Scientist: The target is the tail completion protein of an uncultured Caudovirales phage: MTSQLDSILDAVEAMTVTGVTTVYRGSSLKDSAEIADIPMRIISAIGMSSARIQTKTLGGSGHVMMAEWTITDLALLRSAGMGLGLSDIAPSVEAYLGAYHDAVRSLSAPSWALIDLRCRAQVLEFPAASSRNYDAVVATLVFREINQ

The starting nanobody, numbered sequentially along its chain, is: QVQLVESGGGSVQAGGSLRLSCAASGSTNTLYNLGWFRQAPGKEREGVAALDRVFKGPYYADSVKGRFTVSLDNAKNTVYLQMNSLKPEDTALYYCAASDNVNWGYFKPEKYDYWGQGTQVTVSA

Computed backbone of the complex, before any changes:
Amino acid sequence: MTSQLDSILDAVEAMTVTGVTTVYRGSSLKDSAEIADIPMRIISAIGMSSARIQTKTLGGSGHVMMAEWTITDLALLRSAGMGLGLSDIAPSVEAYLGAYHDAVRSLSAPSWALIDLRCRAQVLEFPAASSRNYDAVVATLVFREINQ
Amino acid sequence: QVQLVESGGGSVQAGGSLRLSCAASGSTNTLYNLGWFRQAPGKEREGVAALDRVFKGPYYADSVKGRFTVSLDNAKNTVYLQMNSLKPEDTALYYCAASDNVNWGYFKPEKYDYWGQGTQVTVSA
Repeated sequence: MTSQLDSILDAVEAMTVTGVTTVYRGSSLKDSAEIADIPMRIISAIGMSSARIQTKTLGGSGHVMMAEWTITDLALLRSAGMGLGLSDIAPSVEAYLGAYHDAVRSLSAPSWALIDLRCRAQVLEFPAASSRNYDAVVATLVFREINQ
Repeated sequence: QVQLVESGGGSVQAGGSLRLSCAASGSTNTLYNLGWFRQAPGKEREGVAALDRVFKGPYYADSVKGRFTVSLDNAKNTVYLQMNSLKPEDTALYYCAASDNVNWGYFKPEKYDYWGQGTQVTVSA
């Protein structure tokens, strides 16, 4: 079984989400991201793959090991309390959710499929200890590898 | 609904090693912060090590840096704490904790939604 994690991460990073063009991998987001990079998306896959056993075969025997990957895609959108930003082009939470659901429709490959998507809005302080709060959307995506 | 179960505690002499495990069950895909805490008799519960699924810590308390390693095995839904070069002051009840909210409170107990029952670690001189 050949891992498809890199292909999945490349696809999630590359998809076009209207209103948010800056994308980082979580592993590259040490202290390099700045407030000027907002709106932005941060993509992470943490830990090892989940293995899933599938037992439905026509012969009634055997288990199929199918790797599943959980990807977190965090968007930082609007800052609270800055109602005078003339160049503020960050989408609202509602606009972003719509754009995100449109964007995930492009996620396709012969070797994997998106099998679950959950989005949740929250407020997130960014950077840490900055007292600057942003609207955020946390997308959790589960992909299953497809054996060919 | 999430349940966390710690294991791997025990007694060891100073300089020894232990590995703690925290098995998570339930709706674990939305656990964004995962942490280890400890509480010694007569002391406040303190954070030891943490991970998140967004920014990819690890984060460590100063007292354990270089000696402890936290890791995650997603396939087993299990968080580990490898404890090396153990000292008597590491003696405590160790807790696993998880949050379903993205936040920077890696060592703030009030930021964690789910807790295990704890596993005892005792380090003798």

Colleague: Every structure and change in binding here is a prediction, not a measurement.

Scientist: With that nanobody as the template, the first design swaps Thr30Leu in CDR1 and Val102Leu, Asn103Ser and Trp104Phe in CDR3. Thr30 has no steady partner, and Asn103 grazes target Leu124. Val102 has a backbone hydrogen bond with target Gln122 and touches Leu124 and Val138. Trp104 lies against target Glu125, Phe126 and Ala128, bonding to Glu125's backbone. Does this design bind worse?

Colleague: Yes, it is predicted to be far worse, with no reliable pose. Phenylalanine lacks tryptophan's breadth and ring NH, which may matter, but the four swaps can't be separated.

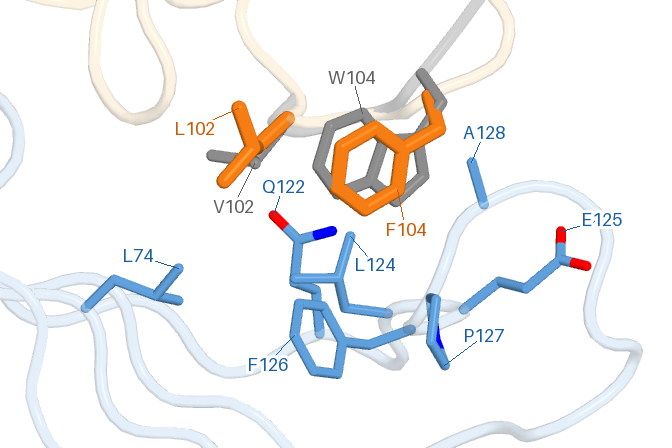
Trp104Phe and Val102Leu near target Leu124, Glu125 and Phe126, with old side chains gray, new ones orange and target residues blue. Here and below, any dashes link polar atoms that lie close in one sampled model; a bond that most other predictions lack is treated as absent in the text.

Scientist: In CDR2, Phe55 rests on target Leu29 and Leu74, while CDR3's Asp100 has a backbone hydrogen bond with target Arg120. True or false: Phe55Thr with Asp100Tyr would favor binding.

Colleague: False; the pair is predicted to disfavor it strongly. The binder's placement is uncertain, though small, polar threonine plausibly covers those leucines poorly.

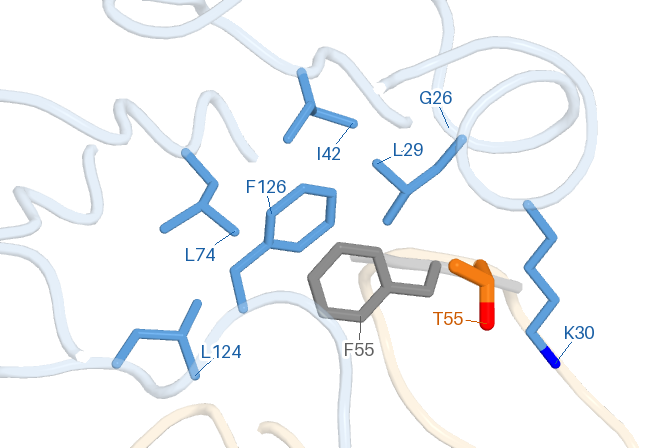
Phe55Thr near target Leu29 and Leu74.

Scientist: Val54 in CDR2 touches target Leu74 and has a backbone hydrogen bond with Ser44; Val102 sits on target Leu124 and Val138. What is the expected effect of Val54Phe with Val102Leu?

Colleague: It is expected to diminish binding greatly. Both side chains grow and stay hydrophobic, but there is no trustworthy pose to explain the loss.

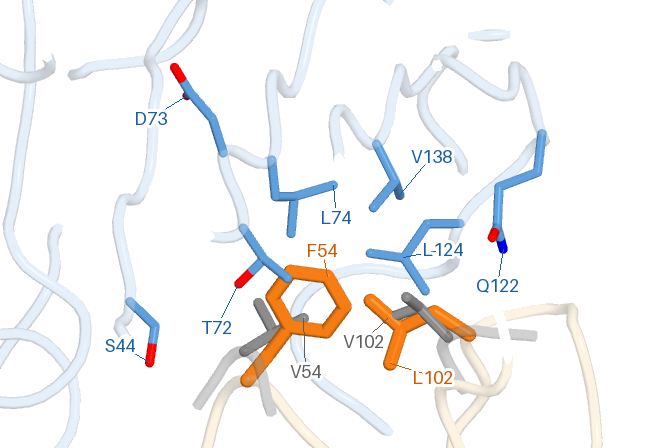
Val54Phe and Val102Leu near target Ser44, Leu74 and Leu124.

Scientist: How's binding affected by Tyr32His, Arg53Ala, Asp100Met and Asn101His? CDR1's Tyr32 touches target Val138 and hydrogen-bonds to Thr140, and CDR2's Arg53 leans on target Ile46. Asp100 bonds to target Arg120, while Asn101 brushes that arginine and Gln122.

Colleague: Very negatively, in the prediction, and no clear pose emerges. Shrinking binder positions 32 and 53 may remove useful packing.

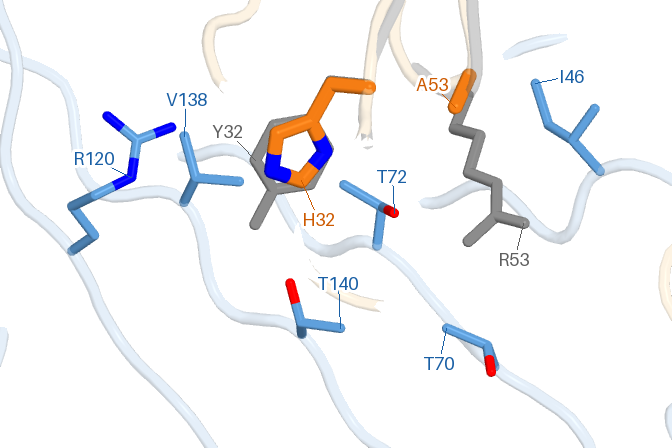
Tyr32His and Arg53Ala laid onto the template's pose, near target Ile46, Val138 and Thr140.

Scientist: Is Phe55Leu with Val102Leu a gain or a loss? The old side chains meet target Leu29 and Leu74, and Leu124 and Val138, respectively.

Colleague: Seemingly a large loss, as computed. The complex is unresolved, so I can only infer that keeping both positions hydrophobic is not enough.

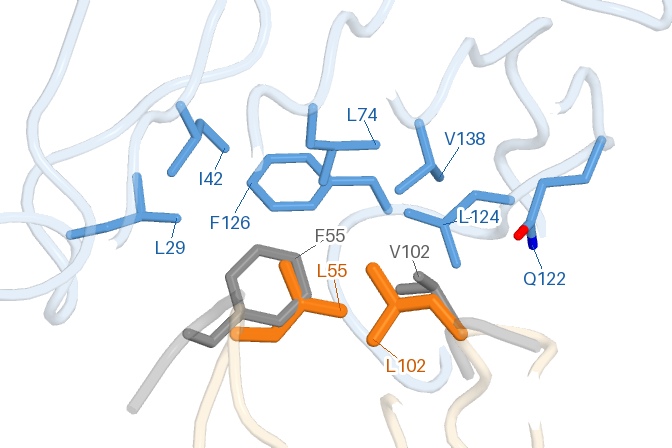
Phe55Leu and Val102Leu near target Leu29, Leu74 and Leu124.

Scientist: Tyr32 engages target Val138 and Thr140, whereas Asn101 only skims target Arg120 and Gln122. Good or bad for binding: Tyr32Ala with Asn101Tyr?

Colleague: Bad, by a wide predicted margin, with no dependable pose. Alanine supplies neither tyrosine's ring nor its hydroxyl, and a tyrosine at 101 apparently doesn't compensate.

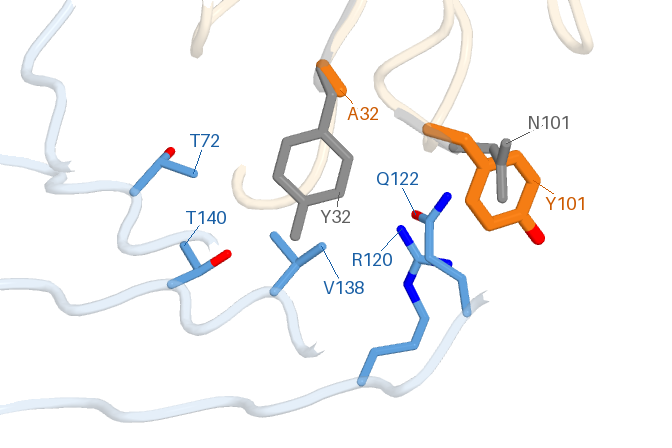
Asn101Tyr and Tyr32Ala laid onto the template's pose, near target Arg120, Val138 and Thr140.

Scientist: In CDR2, Arg53 touches target Ile46 and Gly57 has no steady partner. Is the Arg53Lys, Gly57Lys design worse at binding than the template?

Colleague: No, it is predicted to be better, and becomes the template. Lys53 still touches target Ile46 and adds a hydrogen bond to its backbone. Lys57 lies against target Lys30 and forms a salt bridge with Asp31. Elsewhere, Trp104 gains target Leu124 and Val54 loses target Leu74. Long, flexible lysines reaching new polar partners probably explain the gain, though neither swap is tested alone.

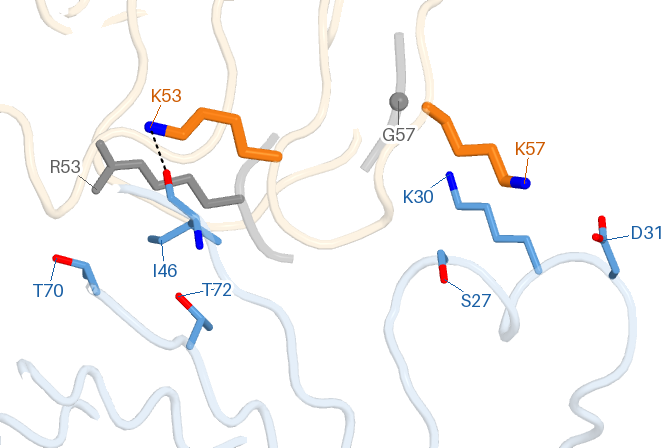
Arg53Lys and Gly57Lys near target Lys30, Asp31 and Ile46.

Scientist: In this template, Tyr32 contacts target Ile46, Thr72, Val138 and Thr140, and CDR2's Tyr59 hydrogen-bonds to target Lys30. The new lysines hold target Ile46, Lys30 and Asp31. True or false: Tyr32Trp, Lys53Asn, Lys57Ile and Tyr59Glu together would favor binding.

Colleague: False; computed binding is far worse, without a credible pose. Isoleucine cannot keep the salt bridge, and glutamate may be unwelcome near target Asp31.

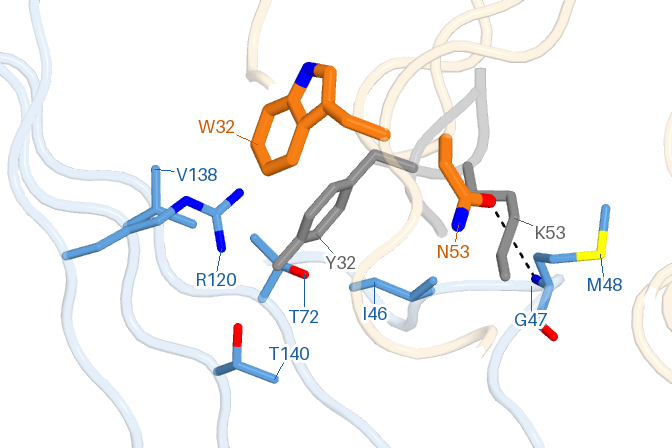
Tyr32Trp and Lys53Asn near target Ile46, Thr72 and Thr140.

Scientist: Thr30 now touches target Thr140, and Phe55 covers target Leu29, Ile42 and Leu74. What should I expect from Thr30Gln with Phe55His?

Colleague: Expect sharply diminished binding. The new contacts are uncertain, but histidine may be too polar for that hydrophobic patch.

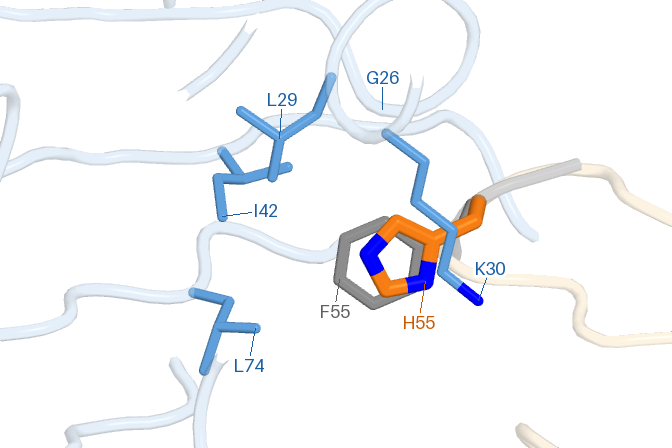
Phe55His laid onto the template's pose, near target Leu29, Ile42 and Leu74.

Scientist: Tyr32 spans target Ile46, Thr72, Val138 and Thr140, and Asp100 bonds to target Arg120. How's binding affected by Tyr32Ser with Asp100Asn?

Colleague: Negatively; the predicted drop is large. Asn100 keeps the backbone hydrogen bond, while Ser32 has no lasting contact. That points toward the missing tyrosine, although losing aspartate's charge could also contribute.

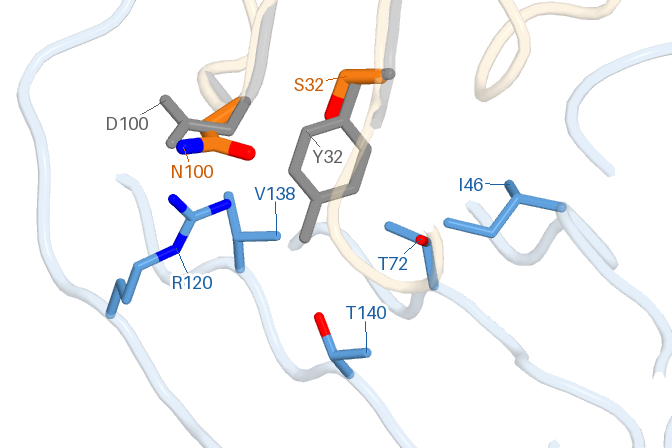
Tyr32Ser and Asp100Asn near target Ile46, Arg120 and Thr140.

Scientist: Take Val54Thr, Phe55Trp, Tyr59Ile and Asp100Thr. On the target, Ser44 and Thr72 meet the valine, Leu29, Ile42 and Leu74 the phenylalanine, Lys30 the tyrosine, and Arg120 the aspartate. Gain or loss?

Colleague: Seemingly a heavy loss, with no settled pose in the prediction. Tryptophan may fit the patch badly, and isoleucine lacks tyrosine's hydroxyl, but no single swap can be blamed.

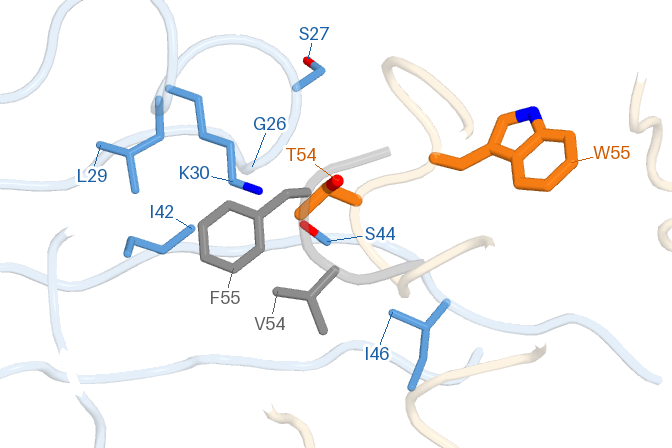
Phe55Trp and Val54Thr laid onto the template's pose, near target Leu29, Ile42 and Ser44.

Scientist: Thr30 touches target Thr140, Val54 meets target Ser44 and Thr72, Asn101 hydrogen-bonds to target Arg120, and Val102 engages target Gln122, Leu124 and Val138. Good or bad: Thr30Leu, Val54Phe, Asn101Glu and Val102Leu?

Colleague: Good. Predicted binding is far better, and this becomes the template. Phe54 spreads over target Ile42, Ser44, Thr72 and Leu74, keeping the backbone bond, while Leu102 trades valine's partners for target Leu74. Leu30 and Glu101 make only glancing contacts. Tyr32 leaves target Val138 and moves its hydrogen bond from Thr140 to Thr72. Phe55 gains target Gly26, and binder Asn29 stops packing against target Thr70.

Fuller hydrophobic coverage of the target's strands is a likely reason. Yet Val54Phe with Val102Leu fares badly on the starting nanobody, so their value apparently depends on the accompanying swaps, the two lysines, or both.

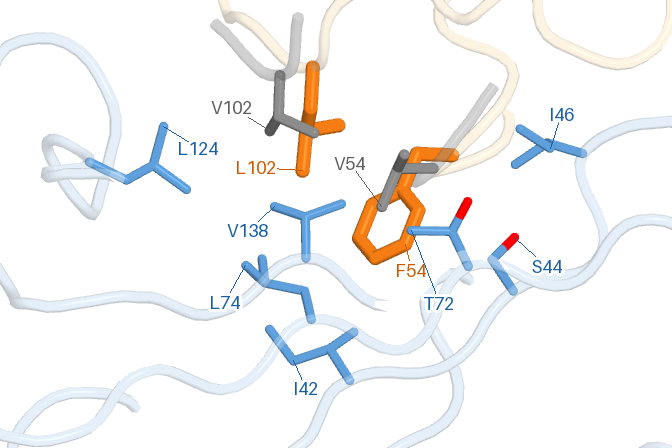
Val54Phe and Val102Leu near target Ile42, Ser44, Thr72 and Leu74.

Scientist: Tyr32 now sits on target Ile46 and Thr72, and Phe54 on target Ile42, Ser44, Thr72 and Leu74. Does Tyr32Thr with Phe54His bind worse?

Colleague: Yes, far worse as modelled. Thr32 hardly reaches target Ile46. His54 adds hydrogen bonds to target Thr72 and the Ile42 backbone but loses Leu74, and Glu101 gains a salt bridge with target Arg120. The added polar bonds seem not to repay the lost packing.

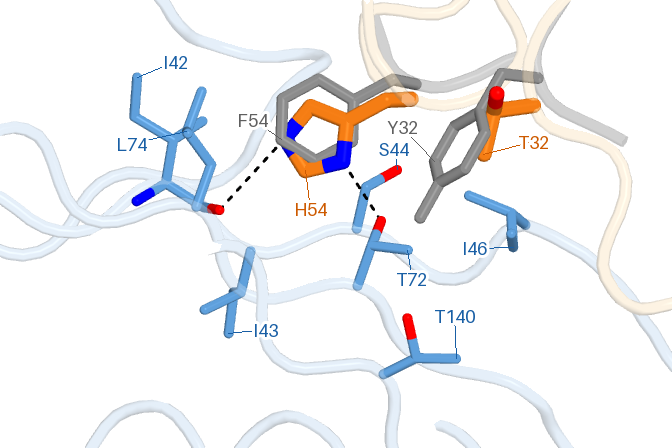
Phe54His and Tyr32Thr near target Ile42, Ile46 and Thr72.

Scientist: Phe54 covers that same strand patch, sharing target Leu74 with binder Leu102. True or false: Phe54Ile with Leu102Trp would favor binding.

Colleague: False; predicted binding falls steeply, and the binder can't be placed reliably. Branched isoleucine may not replace a flat ring, or tryptophan may crowd the shared site.

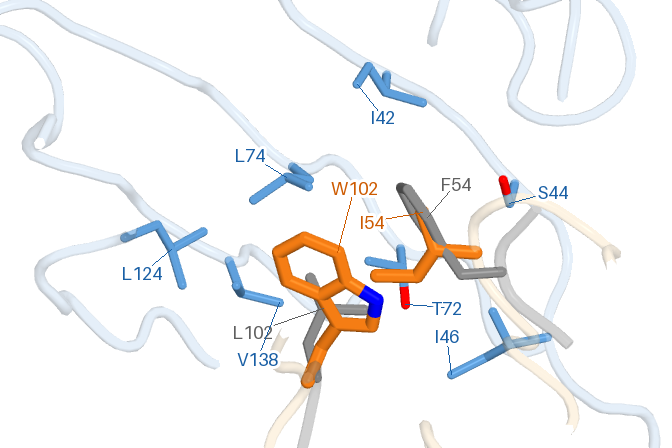
Phe54Ile and Leu102Trp near target Ile42, Thr72 and Leu74.

Scientist: Tyr32 holds target Ile46 and Thr72, while Phe55 touches target Gly26, Leu29 and Ile42. What is the expected effect of Tyr32His with Phe55Asp?

Colleague: Binding is expected to be much weaker. His32 keeps contact with target Ile46 and the hydrogen bond to Thr72. Asp55 abandons the hydrophobic patch for a salt bridge with target Lys30, which binder Trp104 now also touches. Uncovering the patch probably costs more than the charge pair returns.

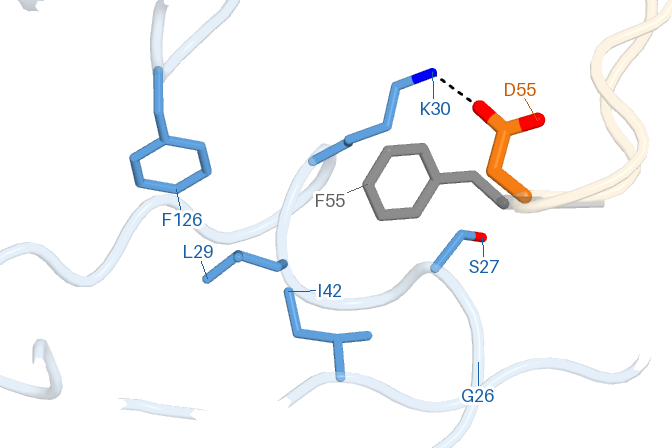
Phe55Asp near target Leu29, Lys30 and Ile42.

Scientist: Leu30 only grazes target Ile46, Thr70 and Thr140, and Glu101 brushes target Arg120. How's binding affected by Leu30Trp with Glu101Tyr?

Colleague: Very negatively, by prediction. Tyr101 lies against target Arg120, Trp30 finds no steady partner, and the pose shifts. Bulky rings at these lightly engaged positions may disturb the fit elsewhere.

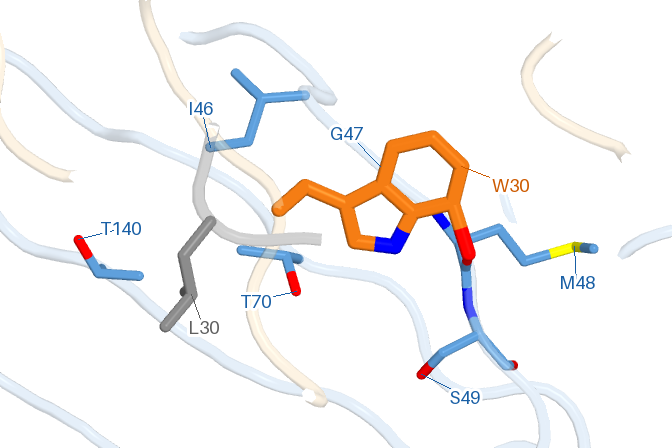
Leu30Trp near target Ile46, Thr70 and Thr140.

Scientist: Which design is best overall?

Colleague: The one carrying Thr30Leu, Arg53Lys, Val54Phe, Gly57Lys, Asn101Glu and Val102Leu. It has a confidently modelled interface and is predicted to bind far better than the start: QVQLVESGGGSVQAGGSLRLSCAASGSTNLLYNLGWFRQAPGKEREGVAALDKFFKKPYYADSVKGRFTVSLDNAKNTVYLQMNSLKPEDTALYYCAASDELNWGYFKPEKYDYWGQGTQVTVSA

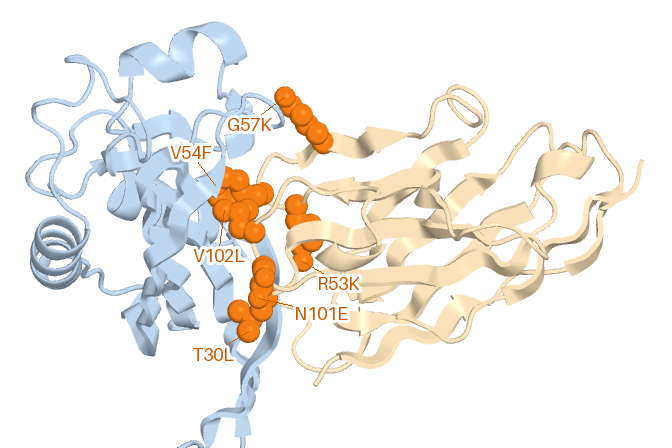
The whole final complex, with the target pale blue, the binder pale orange and side chains that differ from the start as orange spheres.

Scientist: What does this target want from a binder?

Colleague: The predictions favor a hydrophobic center, with binder Phe54, Phe55 and Leu102 covering target Leu29, Ile42 and Leu74. Beside it, they favor Tyr32, which rests on target Ile46 and hydrogen-bonds to Thr72, and Trp104, which touches target Leu124 and Ala128 and bonds to Glu125's backbone.

Polar side chains complete the interface: binder Lys53 and Lys56 bond to the target backbone at Ile46 and Ala45, and binder Asn29 to target Thr70. Lys57 arrives with a predicted gain, though its salt bridge is not among the final contacts.

The predictions argue against shrinking Tyr32, making 54 or 55 polar, or putting large rings at 30 and 101. Extra salt bridges don't appear to replace lost packing. All of this comes from combined swaps, and the same pair can lose in one setting and belong to a winner in another.